Engineer: The target is a VRR-NUC domain-containing protein from a Porphyromonadaceae bacterium: MTQRTEADIQTEFFLKVRLLIKDIPDKLLYHVPNGEVRNVRVGAKLKRMGVVCGVPDVVLAIPNKSYHSLYIEFKACNGSQTKEQKEFQQQAEKAGSKYVICRSAYEAVKEIREYLNEK

The starting design is a 65-residue minibinder: GLSEEEEMREDMKMFVKFLERKFEEAREEGDYEFADAIEKVLKKFEKDEEYARDFMEDYLDYAFQ

Folding the sequences together gives this model.
């Protein structure tokens, strides 16, 4: 009924990759939890443990000819990057990673296929 | 226990419903490669209950590790 949420897109993405792309080592494509912080005390502890704001939803930790890794940020509807996400993108791209924003699982699988085609 | 078996059975029903929904969405959106892949999995689930359990558990572990 309503449009897909970011969580729905991400869940569909992992299903789609599992079904359609068989040669990715399963430990090298993963989600980084960036869930909602429920209170200040938990948030402060996470920061002390090294959690970084703005980290993308998905990491593909495999190099290709042009980049040493691929980051995928999911956005639903008209969602846009936060300041922290933009800062992450800038640093990641300067450091030699590819960063893409995807609004569907279809789009994200296409990005992975293109990325892996350059190996 | 029996409650664990009942939970697994309910989880499998919900997972199959999830896959059926994704199949329908993929067909409606013209993503026939994805739809065909889901259909093949659903057909194998009908023939092989152990495969279905292993697939669901492996998928859930992958998505939440």
């Amino acid at each position: 009924m309503t449009q897909r949420t970011e969580a729905d897109i991400q869940t569909e993405f992992f299903l789609k990759v599992r079904l359609l792309i068989k040669d990715i080592p399963d430990k090298l494509l993963y989600h980084v939890p960036n869930g909602e912080v429920r209170n200040v005390r938990v948030g402060a502890k996470l920061k002390r443990m090294g959690v970084v704001c703005g980290v993308p939803d998905v990491v593909l930790a495999i190099p290709n000819k042009s980049y040493h890794s691929l980051y995928i940020e999911f956005k639903a509807c008209n969602g846009s990057q936060t300041k922290e996400q933009k800062e992450f993108q800038q640093q990641a791209e300067k450091a030699g990673s590819k960063y893409v924003i995807c609004r569907s699982a279809y789009e994200a699988v296409k990005e992975i296929r293109e990325y892996l085609n350059e190996k | 226990g029996l409650s664990e078996e009942e939970e697994m059975r309910e989880d499998m029903k919900m997972f199959v419903k999830f896959l059926e929904r994704k199949f329908e969405e993929a067909r409606e959106e013209g993503d026939y490669e994805f739809a065909d892949a889901i259909e093949k999995v659903l057909k194998k689930f009908e023939k092989d209950e152990e495969y279905a359990r292993d697939f669901m558990e492996d998928y859930l572990d992958y998505a939440f590790q």

How does it sit?

Analyst: All structures and binding effects here are computed, not measured in a laboratory. Three binder helices gather around the target's Leu15 and Leu19. The binder's Phe18, Leu19 and Tyr59 touch the first, Ala37 and Phe55 the second, and Phe34 both. Salt bridges surround this hydrophobic patch.

Engineer: Weaker or stronger: the binder with leucine 19 to isoleucine and phenylalanine 34 to tryptophan?

Analyst: Much weaker, as predicted, with no reliable pose. In the parent, meaning the best design so far, binder Leu19 touches target Leu15, while Phe34 rests against target Glu12, Leu15, Lys16 and Leu19. Tryptophan may be too bulky, or branched isoleucine may unsettle the first helix.

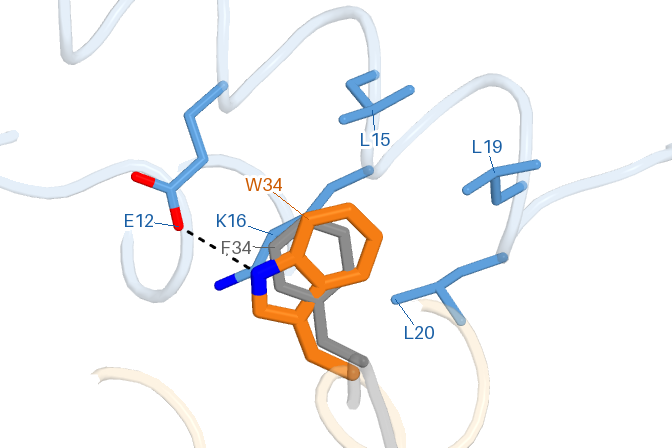
Phenylalanine 34 to tryptophan near target Glu12, Leu15, Lys16 and Leu19, with the old side chain gray, the new orange and the target's residues blue. These views use one predicted model apiece and draw its polar contacts as dashes; the text follows the consensus of the predictions, so the two can differ.

Engineer: I'm considering ordering lysine 22 to alanine, glutamate 33 to arginine and alanine 37 to valine. Does that design bind better or worse than the parent?

Analyst: Worse; predicted binding drops sharply, and the placement is uncertain. The changes remove salt bridges to target Glu12 and Arg113, and the new arginine may repel the latter. Valine also adds bulk beside target Leu19.

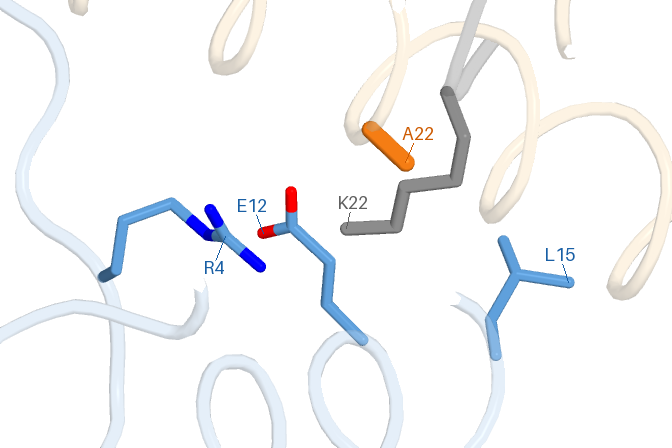
Lysine 22 to alanine, near target Arg4, Glu12 and Leu15.

Engineer: Is the design with alanine 37 to methionine, phenylalanine 55 to glutamine and aspartate 58 to glutamate worse at binding?

Analyst: Yes, it is predicted to be far worse, without a convincing fit. The parent covers target Leu19 with Ala37 and Phe55, and pairs Asp58 with target Arg18. A longer side chain and a polar one could spoil that cover, although glutamate preserves the charge.

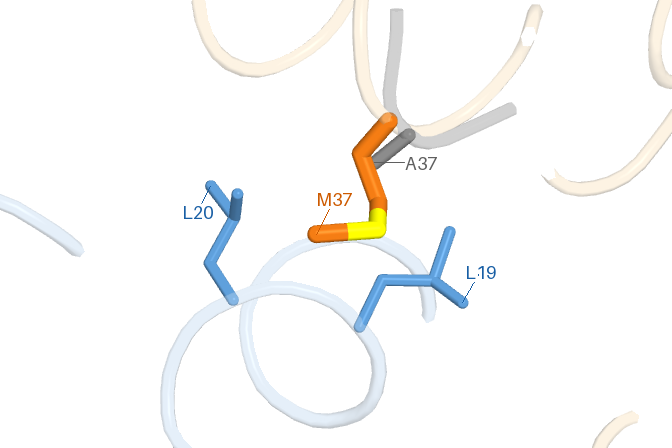
Alanine 37 to methionine, beside target Leu19 and Leu20.

Engineer: Can you tell me whether aspartate 31 to asparagine with alanine 37 to glutamine damages the interface?

Analyst: Yes, modelled binding suffers badly, and no clear pose emerges. The parent's loop residue Asp31 pairs with target Lys16 and touches target Tyr106. Asparagine gives up that charge, while glutamine may crowd target Leu19.

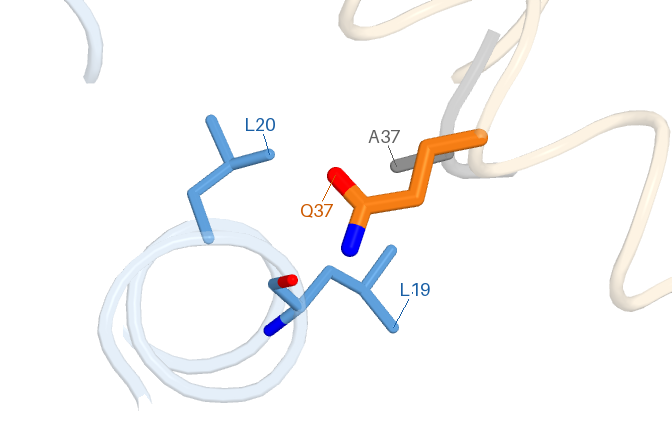
Alanine 37 to glutamine, overlaid on the parent's pose by target Leu19 and Leu20.

Engineer: Should I expect phenylalanine 55 to methionine and aspartate 58 to serine to leave binding intact, or change it?

Analyst: Expect a change for the worse. Methionine still touches target Leu19, but both third-helix positions let go of target Arg18, salt bridge included. Binder Tyr62 also loses its hydrogen bond to the backbone of target Leu29, suggesting that this helix sits less securely.

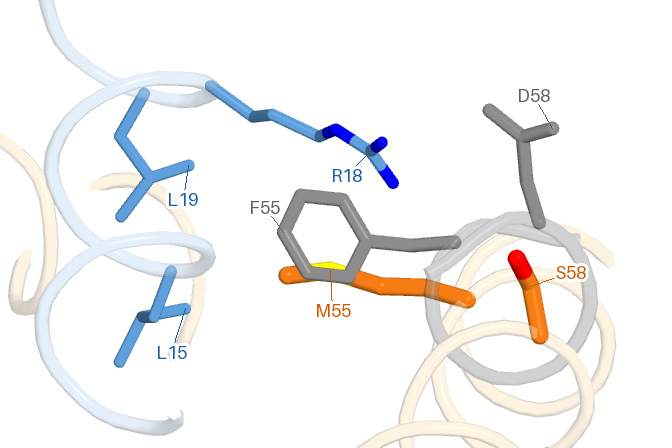
Phenylalanine 55 to methionine and aspartate 58 to serine, near target Leu15, Arg18 and Leu19.

Engineer: Weaker or stronger: phenylalanine 34 to leucine with tyrosine 62 to phenylalanine?

Analyst: Far weaker in the prediction, which cannot place the binder reliably. Leucine lacks the broad ring that spans four target residues, and phenylalanine lacks tyrosine's hydrogen-bonding hydroxyl. This design alone cannot separate their effects.

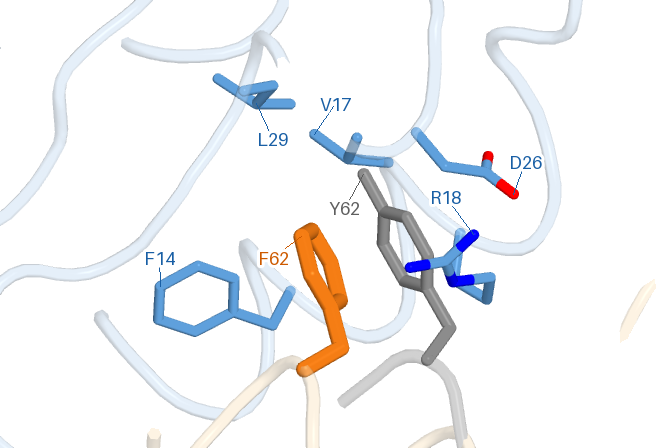
Tyrosine 62 to phenylalanine, among target Phe14, Val17, Arg18, Asp26 and Leu29.

Engineer: Is glutamate 33 to tryptophan with glutamine 65 to tyrosine worse than the parent?

Analyst: Yes, computed binding is much worse, with no dependable pose. Binder Glu33 lies against target Leu20 and pairs with target Arg113, a salt bridge tryptophan cannot make. The parent's Gln65 has no lasting contact, so its part is unclear.

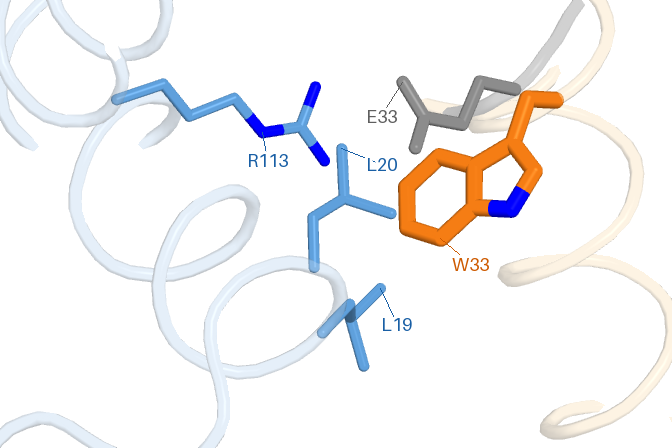
Glutamate 33 to tryptophan, overlaid on the parent's pose near target Leu19, Leu20 and Arg113.

Engineer: Suppose I order glutamate 29 to lysine with phenylalanine 34 to leucine. Better or worse?

Analyst: Worse; predicted binding falls steeply and the pose is unresolved. Lysine puts a positive charge where glutamate pairs with target Arg4. Leucine at binder position 34 again accompanies a large loss, hinting that the ring matters.

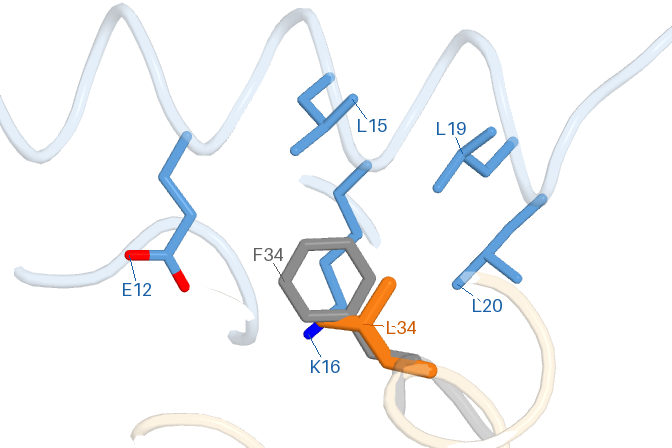
Phenylalanine 34 to leucine, overlaid on the parent's pose near target Glu12, Leu15, Lys16 and Leu19.

Engineer: Do glutamate 29 to aspartate, phenylalanine 34 to valine and tyrosine 59 to histidine damage the interface?

Analyst: Yes, binding is expected to suffer greatly. Without a trustworthy pose, I can only infer why: valine covers less of the target helix, aspartate may fall short of target Arg4, and histidine may miss tyrosine's hydrogen bond to the backbone of target Thr11.

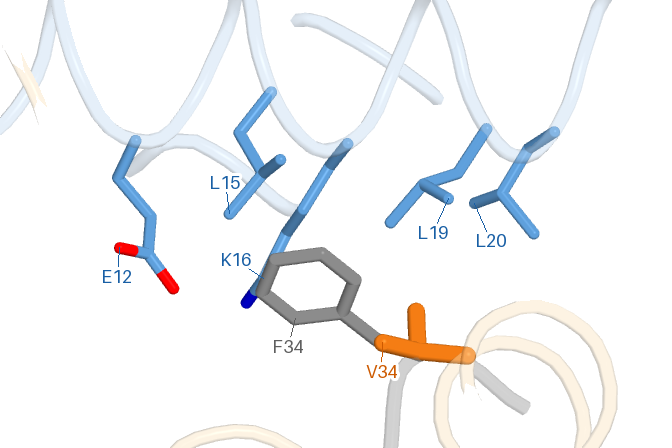
Phenylalanine 34 to valine, near target Glu12, Leu15, Lys16 and Leu19.

Engineer: Do alanine 37 to phenylalanine and phenylalanine 55 to glutamate leave binding intact?

Analyst: They change predicted binding much for the worse, leaving no settled arrangement. Both positions touch target Leu19 in the parent. A ring may not fit in alanine's space, and burying a charge against leucine is usually costly.

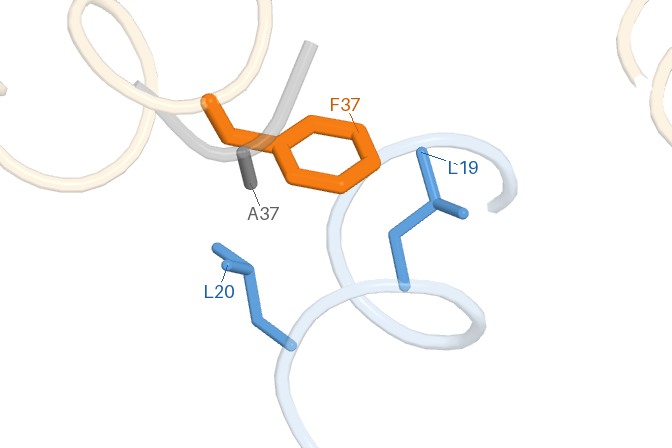
Alanine 37 to phenylalanine, beside target Leu19 and Leu20.

Engineer: Weaker or stronger: lysine 22 to asparagine with phenylalanine 55 to glutamine?

Analyst: Much weaker, as modelled, and the docking is uncertain. Asparagine cannot keep lysine's salt bridge to target Glu12, and polar glutamine is probably a poor substitute for the ring against target Arg18 and Leu19.

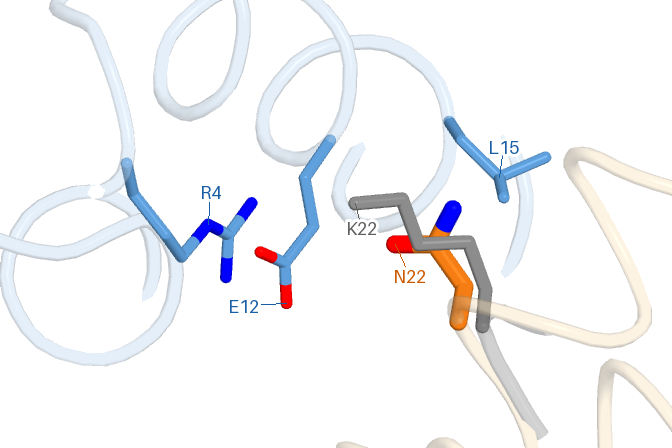
Lysine 22 to asparagine, near target Arg4, Glu12 and Leu15.

Engineer: Would a design ordered with glutamate 33 to glutamine, valine 41 to isoleucine and phenylalanine 55 to leucine bind better or worse?

Analyst: Worse; expected binding drops a long way, with no credible pose. Glutamine removes the charge facing target Arg113. The other changes may disturb the fit around target Leu19, which the parent's Phe55 covers and Val41 only grazes.

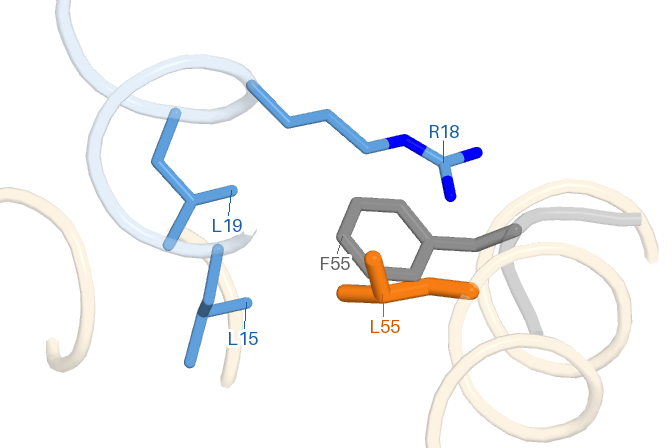
Phenylalanine 55 to leucine, near target Leu15, Arg18 and Leu19.

Engineer: Is phenylalanine 18 to tryptophan with tyrosine 62 to phenylalanine worse at binding?

Analyst: No, it is predicted to be better, and becomes the parent. On the binder's first helix, Trp18 keeps target Leu15 and also reaches target Thr11. Binder Phe62 trades the hydrogen bond to target Leu29 for packing against it, and still touches target Phe14, now joined there by binder Tyr59.

Broader aromatic packing may explain the gain, though neither change is isolated. Since Phe62 is tolerated here, its earlier partner, Leu34, looks the likelier cause of that design's loss.

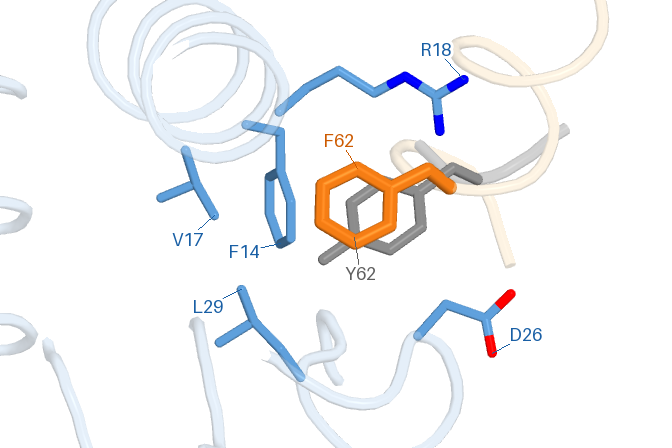
Tyrosine 62 to phenylalanine, among target Phe14, Val17, Arg18, Asp26 and Leu29.

Engineer: Can you say whether phenylalanine 34 to tyrosine with alanine 63 to glycine harms this interface?

Analyst: Yes, predicted binding suffers, although tyrosine keeps the ring's contacts and adds a hydrogen bond to target Glu12. Binder Lys22 loses target Leu15, and binder Tyr59 loses target Phe14. Position 63 has no steady contact before or after, but glycine may loosen the binder's third helix.

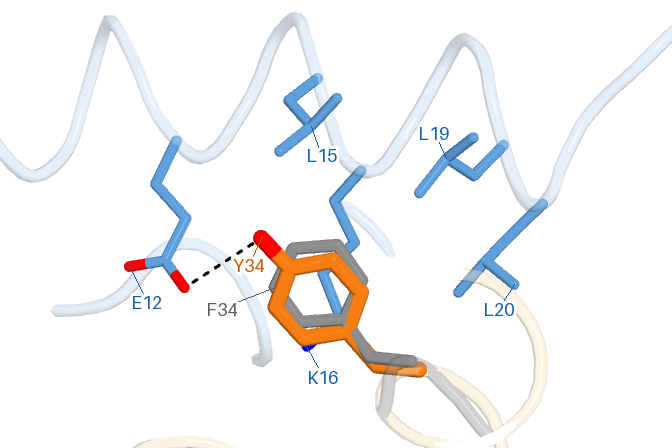
Phenylalanine 34 to tyrosine, near target Glu12, Leu15, Lys16 and Leu19.

Engineer: Should I expect glutamate 25 to histidine and phenylalanine 62 to valine to preserve binding, or change it?

Analyst: Change it for the worse, by the prediction. Histidine touches target Arg4 but forfeits the salt bridge. Valine, apparently too short, loses target Phe14 and Leu29. A new contact between binder Tyr59 and target Arg18 does not compensate.

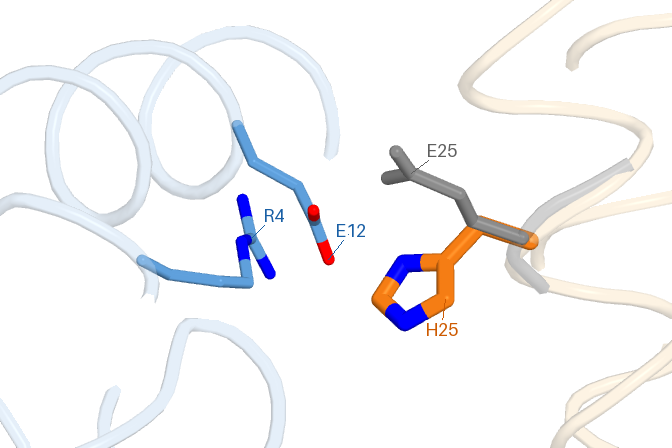
Glutamate 25 to histidine, near target Arg4 and Glu12.

Engineer: Weaker or stronger: isoleucine 38 to leucine with tyrosine 59 to leucine?

Analyst: Stronger, as computed, and both changes carry forward. Where Ile38 on the binder's second helix only brushes target Leu19, leucine settles against target Leu15 and Leu19, perhaps because it branches farther from the backbone. Binder Leu59 keeps target Phe14 and Leu15 but loses the hydrogen bond to target Thr11.

Elsewhere, binder Trp18 gains a hydrogen bond to target Asp8 and contact with target Glu12. Binder Lys22 leaves target Leu15 and forms a salt bridge with that same aspartate.

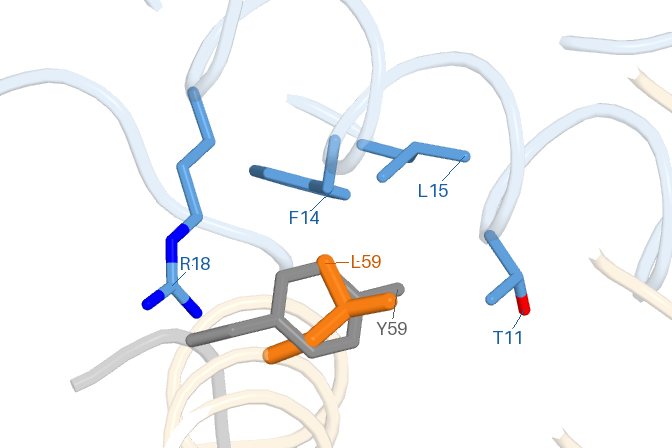
Tyrosine 59 to leucine, near target Thr11, Phe14, Leu15 and Arg18.

Engineer: I'm weighing an order for methionine 14 to phenylalanine, glutamate 57 to leucine and leucine 59 to tyrosine. Better or worse?

Analyst: Better; predicted binding improves, making this the parent. Binder Tyr59 restores the hydrogen bond to target Thr11's backbone. Binder Phe62 gains target Arg18, and Gln65 hydrogen-bonds to the backbones of target Asp26 and Leu29. In exchange, binder Trp18 loses target Asp8 and Glu12, and Leu38 loses target Leu15.

Binder positions 14 and 57 make no lasting target contact before or after, so contacts cannot explain any share they have.

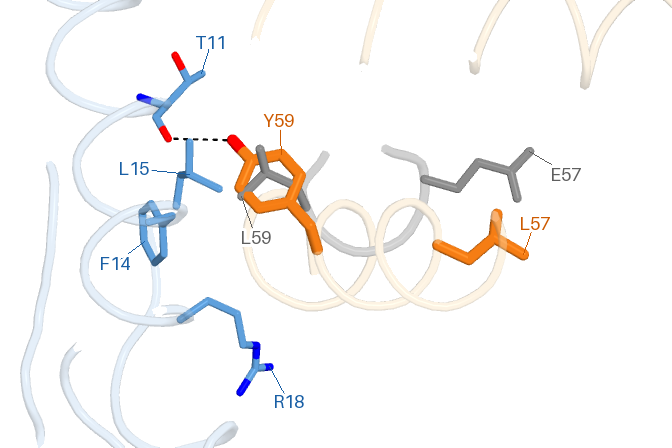
Leucine 59 to tyrosine and glutamate 57 to leucine, with target Thr11, Phe14, Leu15 and Arg18.

Engineer: Is glutamate 29 to tyrosine with phenylalanine 34 to isoleucine worse than that parent?

Analyst: Yes, far worse in the modelling. Tyrosine loses the salt bridge to target Arg4 and finds no other partner. Isoleucine touches target Lys16 and Leu20 but abandons target Glu12, Leu15 and Leu19, probably hollowing out the interface's centre. Binder Asp31 and Phe55 also lose target Tyr106 and Leu15, respectively.

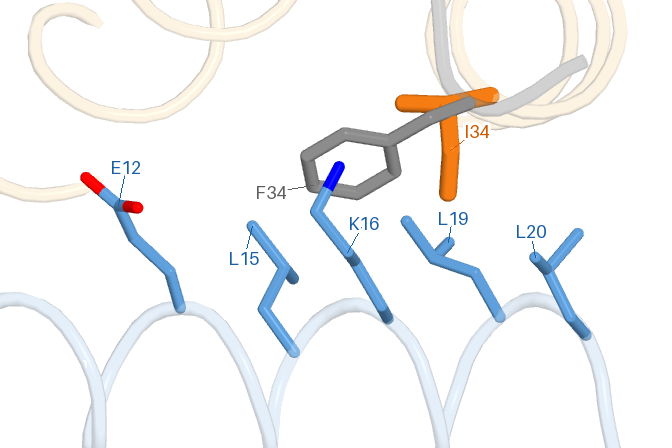
Phenylalanine 34 to isoleucine, near target Glu12, Leu15, Lys16, Leu19 and Leu20.

Engineer: Do alanine 37 to lysine and phenylalanine 62 to isoleucine damage the interface?

Analyst: Yes, predicted binding suffers heavily. The parent's Phe62 nestles among target Phe14, Val17, Arg18 and Asp26, whereas isoleucine touches only target Thr11. Binder Tyr59 and Gln65 lose their hydrogen bonds to target Thr11 and Asp26, suggesting a shifted third helix, although Trp18 regains target Asp8 and Glu12. Lysine still touches target Leu19, but its charge may be unwelcome there.

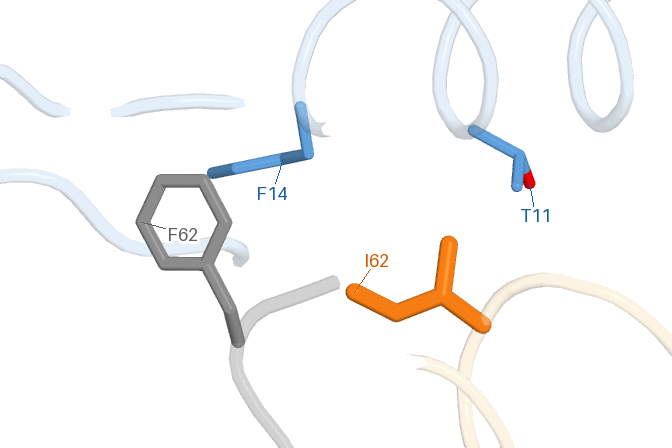
Phenylalanine 62 to isoleucine near target Thr11 and Phe14, with the parent overlaid on the new pose.

Engineer: Which design comes out best?

Analyst: The one carrying Phe14, Trp18, Leu38, Leu57 and Phe62, with Tyr59 restored. It has a confidently modelled interface and is predicted to bind far better than the start: GLSEEEEMREDMKFFVKWLERKFEEAREEGDYEFADALEKVLKKFEKDEEYARDFMLDYLDFAFQ

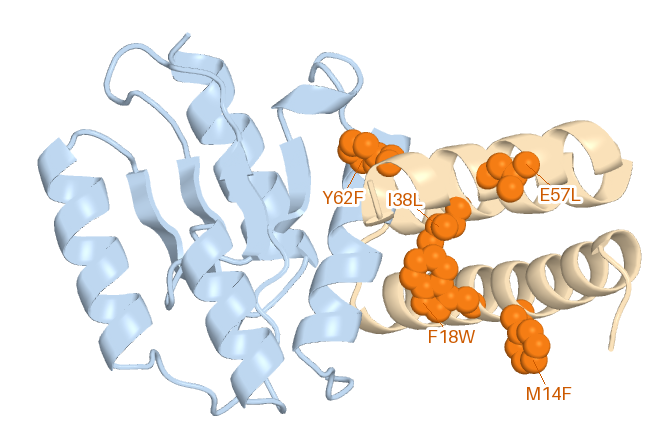
The final complex, with the target pale blue, the binder pale orange and side chains that differ from the start as orange spheres.

Engineer: What does this target want from a binder?

Analyst: The predictions favor close hydrophobic cover of the target's Phe14, Leu15 and Leu19. On the binder, that means phenylalanine at 34, 55 and 62, tryptophan at 18, leucine at 38 and a small alanine at 37. Position 59 accepts leucine or tyrosine, with tyrosine adding a hydrogen bond to the target's backbone.

Around that core, they favor complementary charges: binder Glu25 and Glu29 for target Arg4, and binder Lys22, Asp31, Glu33 and Asp58 for target Glu12, Lys16, Arg113 and Arg18, respectively.

Every design combines changes, so single-position lessons remain inferences. Still, the predictions argue against replacing the binder's Phe34 or Phe55, enlarging Ala37, putting a smaller branched side chain at 62, or neutralizing or reversing the charges around the rim.